# Fitting a helical minibinder to an integron gene cassette protein

How does a small protein grip a surface that is part oily and part polar? On this bacterial integron gene cassette protein, helices present leucine, valine and aromatic side chains alongside asparagines and a histidine. A binder has to cover nonpolar surface without stranding polar groups that would otherwise bond to water.

The target's sequence: MNIFRSEPTSIAEWRQLVIEGQENAGFRLVEPVENYVVITLNAHTSNLAIASSVLAMDFLNYVHVKSNQHFQLLRTVGDQCLILAGLFPDRAKRKNVSADYFKNVGENAYYVLSFSAAPHQLDRSLFYQLFENFAELIEVLKAMRKLPACAH

The starting minibinder, 65 residues long: LKIRPSWSEEMRQLVYRLERAIKEGDVDEAISVLAEVLMKFPDSHDLVDDINNAVVKFLKEKRAQ

Structure prediction before any mutation:
Amino acid sequence: MNIFRSEPTSIAEWRQLVIEGQENAGFRLVEPVENYVVITLNAHTSNLAIASSVLAMDFLNYVHVKSNQHFQLLRTVGDQCLILAGLFPDRAKRKNVSADYFKNVGENAYYVLSFSAAPHQLDRSLFYQLFENFAELIEVLKAMRKLPACAH
Amino acid sequence: LKIRPSWSEEMRQLVYRLERAIKEGDVDEAISVLAEVLMKFPDSHDLVDDINNAVVKFLKEKRAQ
């Protein structure tokens, strides 16, 4: 089952959904955090469609980070755990893990990234903010999931 | 950090590597172990959880000193 009635295909479409999710959840994300979430959802657009329409496959089983760069692997883990915790809340139940498993693993991946010695692409303070706000981010995504543009 | 009976020898060696890294204060090695667990054994949720928590605890202690 696709979680979107019409799949978002642009940054602008994703930003509108995230803004509406913030409004409905009652949280206001600072701009760098909001931008990160919008970009991340846009980059995962095809994966989101697959996850919503495919039998219970775990995103973590599909980590295709080709690299000796632990930064990119950890970022992918944080991003995918956030998406799973916020948009696919039944996945923990199917995988027989605690309700907080994806929250714990994901926010901790961002925490580890805040120690990263490879700041070429993202500010270390941004990853610390993502860690600190991980629960709020989950709630924003859950609220976004309930919008009319999404299947309930 | 306890070894669980269901873990393979390779998983156990990753735990030993992490314990050594923590003892030696080696942040880069601890992060490397976490990354390797996530890359090779993403479905081993108990291993991922235990290694993740241990690495984060270690890093929090380092930040506090």

Every structure and outcome here is a computer prediction, with nothing measured in a lab. Each mutant is made from the best design so far, called the template, and compared with it.

## V55W

Val55, on the binder's third helix, only grazes the target's Val112. What does tryptophan do here? Predicted binding is far weaker, and the mutant cannot be placed reliably on the target. The large indole ring may simply not fit.

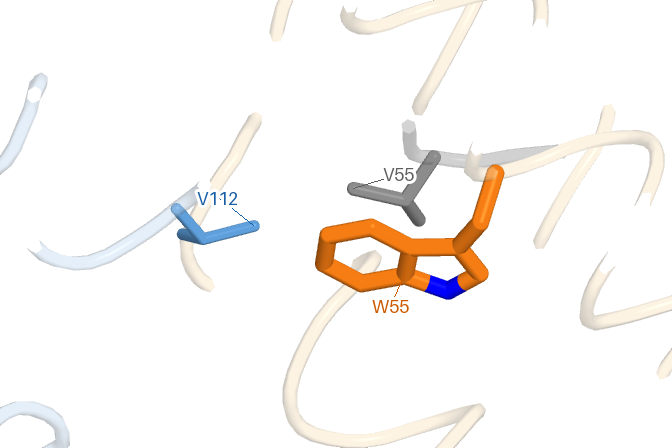
V55W beside the target's Val112, with the old side chain in gray, the new one in orange and target residues in blue. In every panel, a dashed line is a polar contact in that particular model; only those that persist from model to model count as bonds in the text.

## V56L

The binder's neighboring Val56 rests against the target's Asn108 and Tyr111. How does leucine, one carbon larger, compare? Predicted affinity is lower. Leucine meets the same partners, so its bulk may hold the helices apart without adding anything useful.

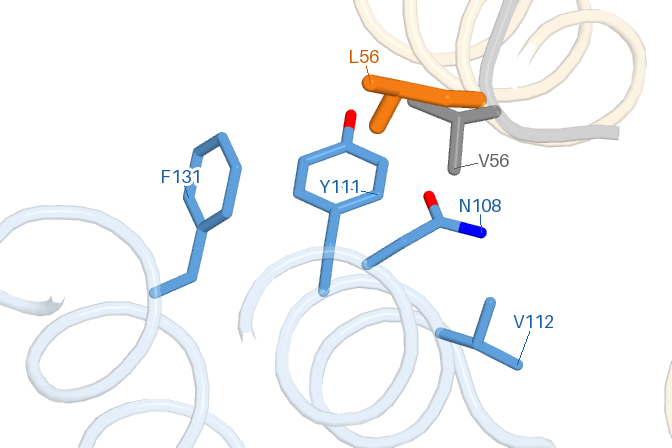
V56L with the target's Asn108, Tyr111, Val112 and Phe131.

## L59A

Further along the third helix, Leu59 lies against the target's Val112 and Phe115. What if it shrinks to alanine? The mutation is predicted to destabilize the complex severely, leaving no dependable binding arrangement. A lone methyl group probably cannot cover this hydrophobic patch.

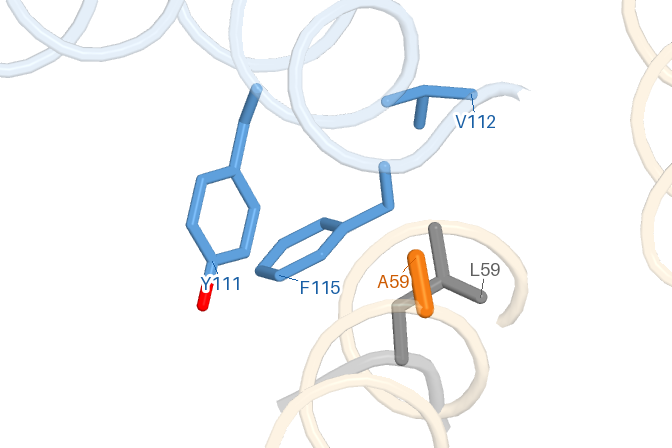
L59A with the target's Tyr111, Val112 and Phe115.

## V48A

Val48, early in the same helix, lightly brushes the target's Tyr101 and Val105. Can alanine stand in? Predicted binding is much weaker, with no trustworthy placement. Such light contacts hardly explain the loss, though valine may also support the binder's own fold.

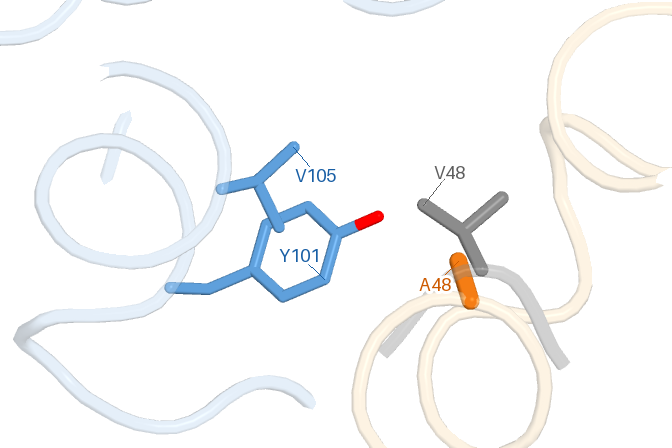
V48A near the target's Tyr101 and Val105.

## A35V

On the binder's second helix, Ala35 sits against the target's His70. What comes of enlarging it to valine? This is predicted to strengthen binding, and the mutant becomes the template. Val35 retains the histidine contact and also reaches the target's Leu73 and Leu74. Its branched side chain likely fills space that alanine leaves open, shielding both leucines from water.

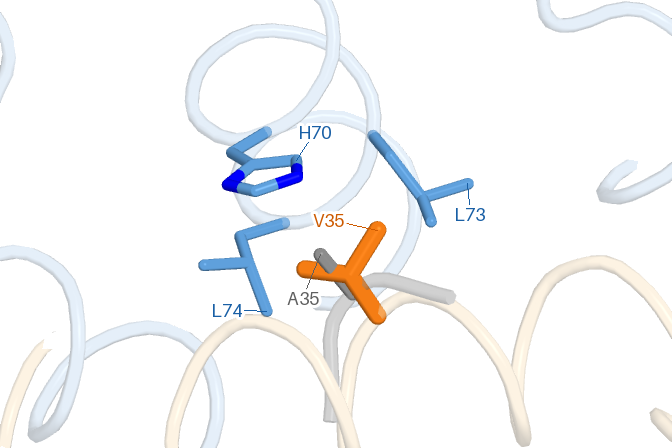
A35V with the target's His70, Leu73 and Leu74.

## V27L+D43I

In this template, second-helix Val27 touches the target's Phe115, while Asp43, in a binder loop, forms a salt bridge with the target's Lys95. How do leucine and isoleucine fare in their places? Predicted affinity is far lower, and no convincing complex emerges. Isoleucine cannot pair with a charge, which is one plausible cause, but the larger residue at 27 could also contribute.

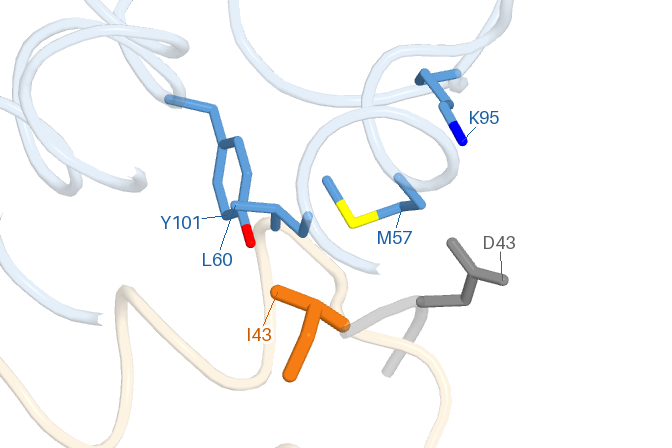
D43I overlaid on the template's pose, near the target's Met57, Leu60, Lys95 and Tyr101.

## L34R+K60L

The binder's Leu34, on the second helix, skims the target's Leu74 and Val112, and its third-helix Lys60 leans on the target's Tyr111. What if the first gains a charge and the second loses one? The pair is expected to hurt badly, and the binder's position becomes uncertain. Arginine may be costly to bury among nonpolar groups, although the two effects cannot be separated.

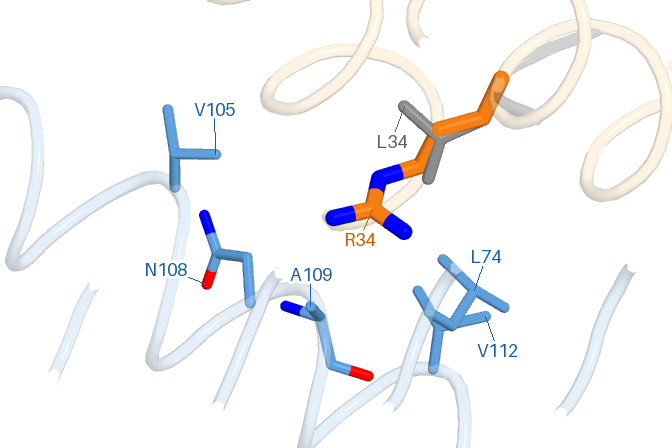
L34R overlaid on the template's pose, among target residues including Leu74, Val105 and Val112.

## R63K

Near the binder's end, Arg63 contacts the target's Tyr111 and Phe115 and hydrogen-bonds to the backbone of its Ser114. Is lysine, with the same charge, equivalent? Predicted binding is weaker. Lys63 keeps only the phenylalanine contact, suggesting that arginine's flat, hydrogen-bonding guanidinium group offers more than charge alone.

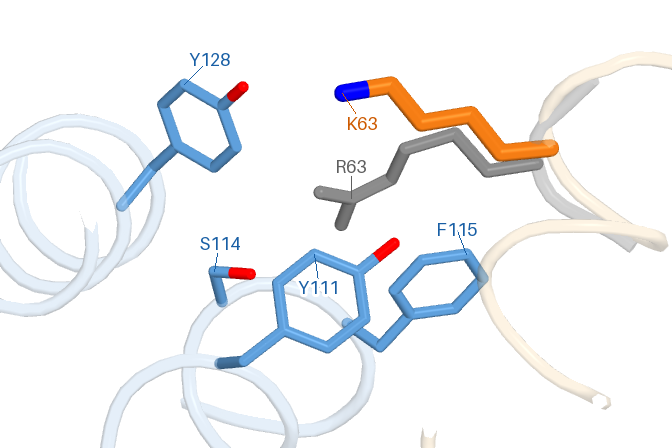
R63K with the target's Tyr111, Ser114, Phe115 and Tyr128.

## R20K

Arg20, on the binder's first helix, has no lasting contact with the target. Does the same swap matter here? Predicted affinity is essentially unchanged, so the template keeps arginine. Lysine also stays clear of the target, which probably explains the indifference.

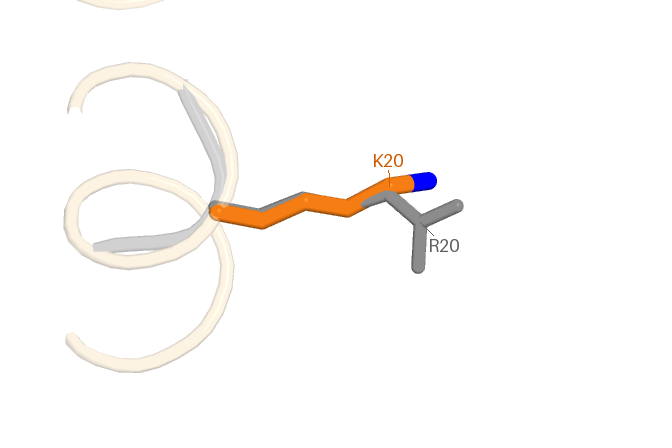
R20K, with no target residue near enough to draw.

## S32T+L59I

Second-helix Ser32 just reaches the target's His70, while the binder's Leu59 covers the target's Val112 and Phe115. What do threonine and isoleucine bring? Together they are predicted to weaken binding. Thr32 hydrogen-bonds to the histidine and Ile59 adds the target's Tyr111 to its partners, but the binder's Lys62 loses touch with Phe115. Branching close to the backbone may shift the fit, though neither mutation can be singled out.

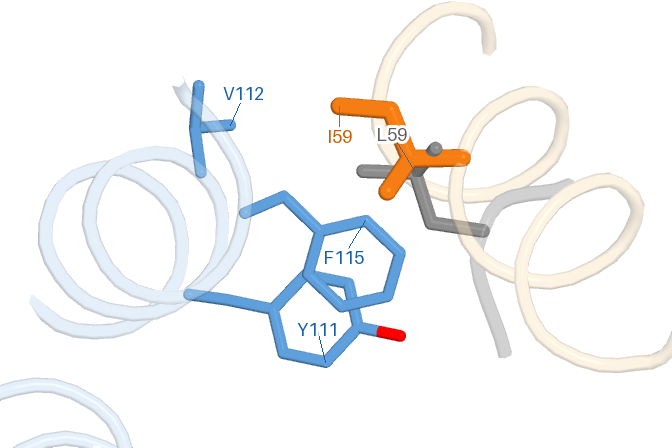
L59I with the target's Tyr111, Val112 and Phe115.

## L59M+R63Y

The binder's Leu59 and Arg63 both touch the target's Phe115 and its neighbors. Can methionine and tyrosine do their jobs? Predicted binding is far weaker. Met59 keeps leucine's partners, but Tyr63 loses the target's Tyr111 and Ser114, and the binder's Val27 and Lys62 come away from Phe115. The pair appears to disturb the whole cluster around that ring.

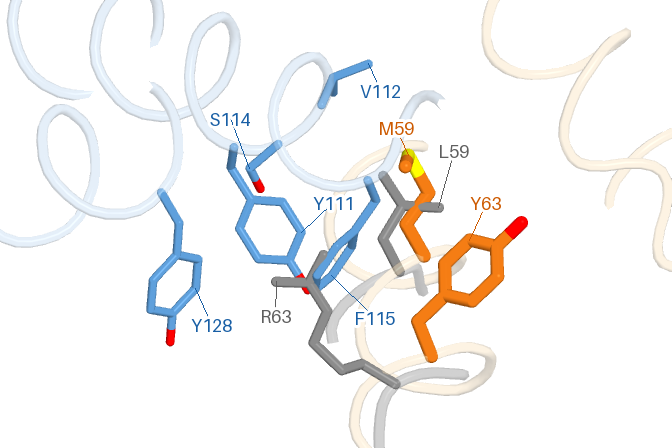
L59M+R63Y with the target's Tyr111, Val112, Ser114, Phe115 and Tyr128.

## L59R

What happens when arginine replaces the binder's Leu59 over the target's Val112 and Phe115? It is predicted to destabilize the complex greatly, and no reliable docking remains. A long, charged side chain presumably gives up water here for little in return.

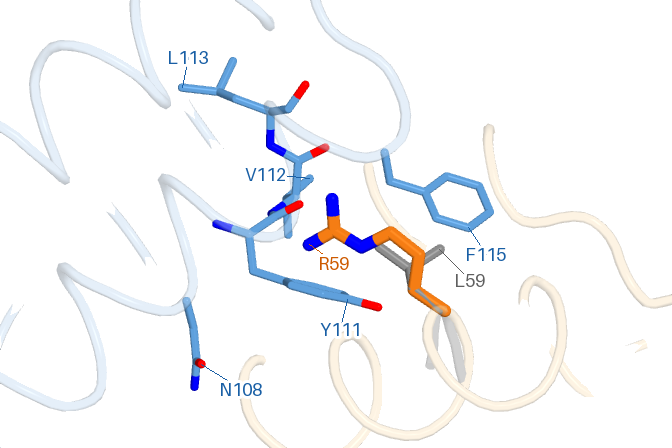
L59R overlaid on the template's pose, with target residues including Tyr111, Val112 and Phe115.

## D49E

Asp49, on the binder's third helix, hydrogen-bonds to the target's Asn104. What does glutamate's extra methylene change? Predicted affinity is higher, and D49E joins A35V in the template. Glu49 trades that hydrogen bond for contact with the target's Tyr101. The longer chain may lie along the ring while leaving its charge exposed to water.

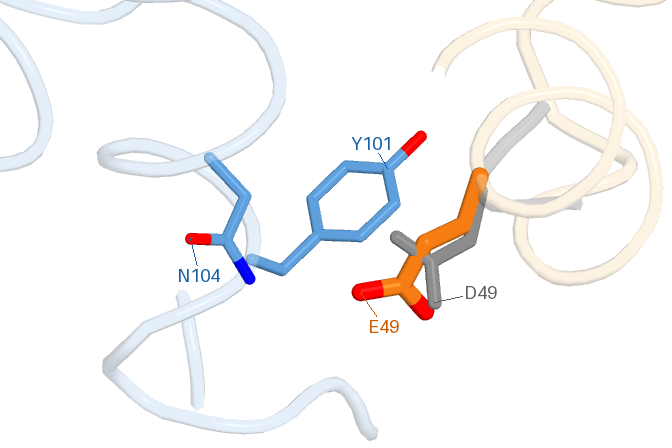
D49E with the target's Tyr101 and Asn104.

## M39K

Second-helix Met39 rests on the target's Leu73. How does lysine behave there? Predicted binding is about the same, and the mutation is not adopted. Lys39 touches that leucine only lightly, but the binder's Leu38 now settles against it, perhaps compensating.

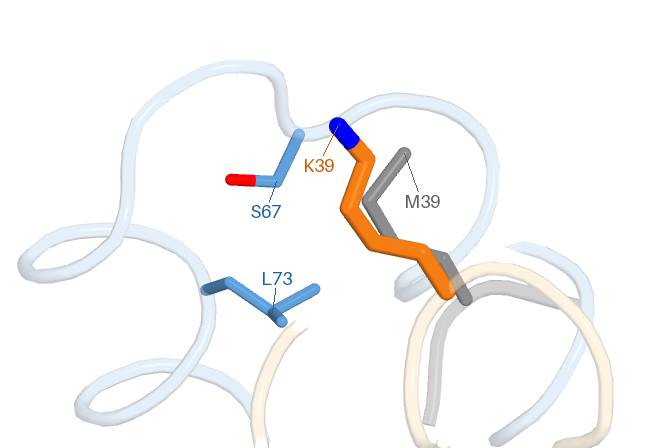
M39K near the target's Ser67 and Leu73.

## L59Y

The binder's Leu59 still faces the target's Val112 and Phe115. Would an aromatic ring suit them? Tyrosine is expected to hurt considerably. It keeps both partners, yet the binder's Val27, Val35 and Val48 lose contact with the target's Phe115, Leu74 and Val105, respectively. Such scattered losses suggest that the ring levers the binder out of position.

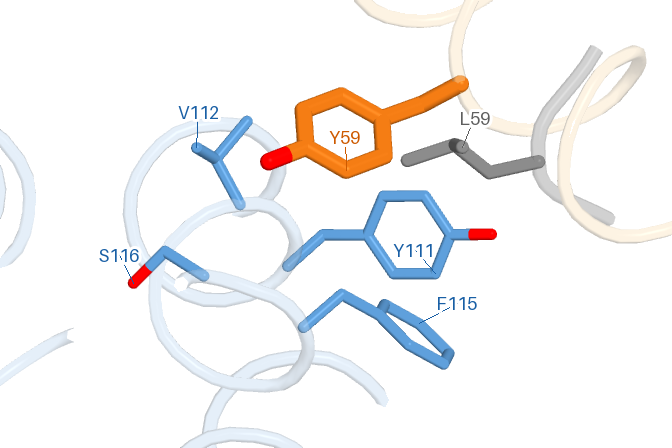
L59Y with the target's Tyr111, Val112, Phe115 and Ser116.

## S32A

The binder's Ser32 makes glancing contact with the target's His70. Does removing its hydroxyl matter? Predicted affinity holds roughly steady, and serine stays in the template. Alanine makes similarly faint contact, so the hydroxyl seems to contribute little.

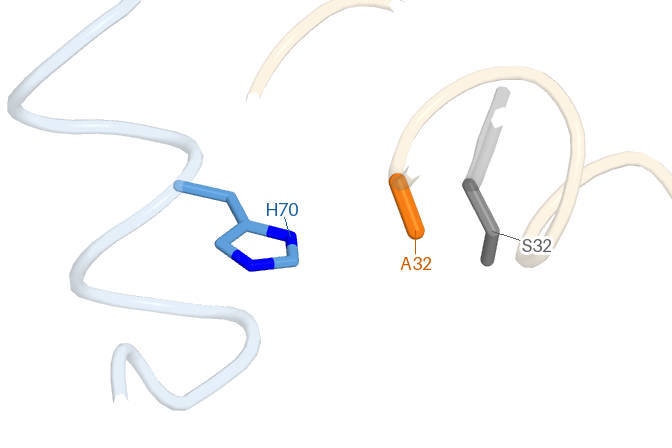
S32A beside the target's His70.

## M39K+V56G

The binder's Met39 lies on the target's Leu73, and its Val56 on the target's Asn108 and Tyr111. What follows when they become lysine and glycine? The pair is predicted to stabilize the complex, and both mutations are kept.

Lys39 contacts Leu73, while Gly56 scarcely meets valine's former partners. Elsewhere, the binder's Leu38 reaches Leu73, its Glu49 hydrogen-bonds to the target's Ser98, and its Asn52 bonds to the backbone of the target's Asn104. Since M39K alone makes little difference on this template, V56G likely matters, by itself or in concert with lysine. Glycine usually costs helix stability, but here it may let the helices draw closer.

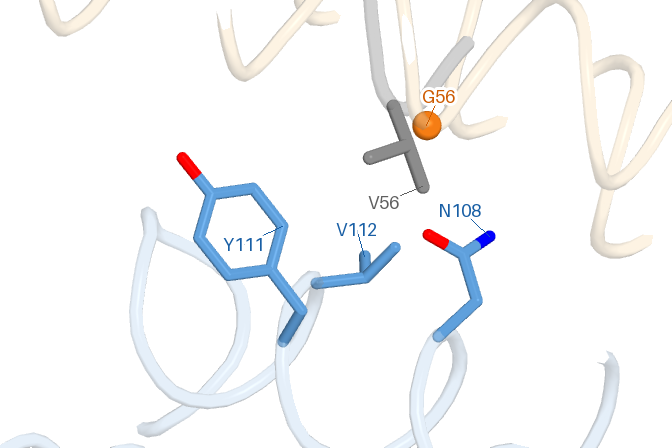
V56G with the target's Asn108, Tyr111 and Val112.

## What this target wants from a binder

The best design carries A35V+M39K+D49E+V56G. Its interface is modelled with confidence, and its predicted binding is far stronger than the starting design's.

Its sequence: LKIRPSWSEEMRQLVYRLERAIKEGDVDEAISVLVEVLKKFPDSHDLVEDINNAVGKFLKEKRAQ

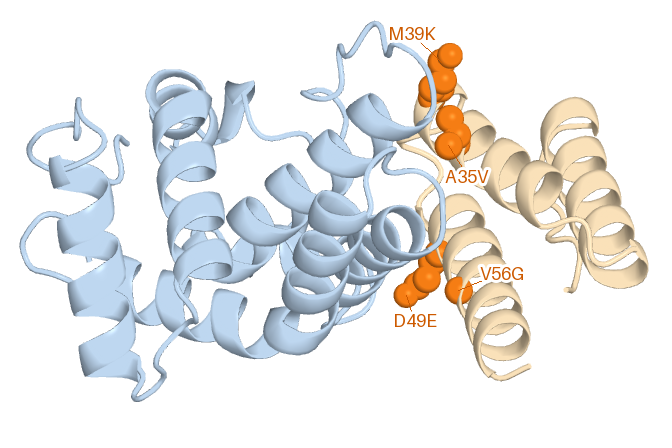
The whole final complex, with the target in pale blue, the binder in pale orange and the side chains that differ from the start as orange spheres.

The predictions favor closely fitted hydrophobic contact from two binder helices. On the third, position 59 suits leucine over the target's Tyr111, Val112 and Phe115, with alanine, arginine and tyrosine all strongly disfavored. Arginine is preferred to lysine at 63, among the target's aromatic rings. On the second helix, valine is preferred to alanine at 35, facing the target's His70, Leu73 and Leu74, while the binder's Val27, Ile31 and Leu38 extend the nonpolar face.

Along the target's more polar stretch, the predictions favor glutamate at binder position 49 and, alongside Lys39, glycine at 56, an arrangement in which Glu49 and Asn52 supply hydrogen bonds. Binder positions 20, 32 and 39 tolerate the single mutations tried. The predictions argue against adding bulk at 55 or 56, trimming Val48, or loosening the cluster around the target's Phe115.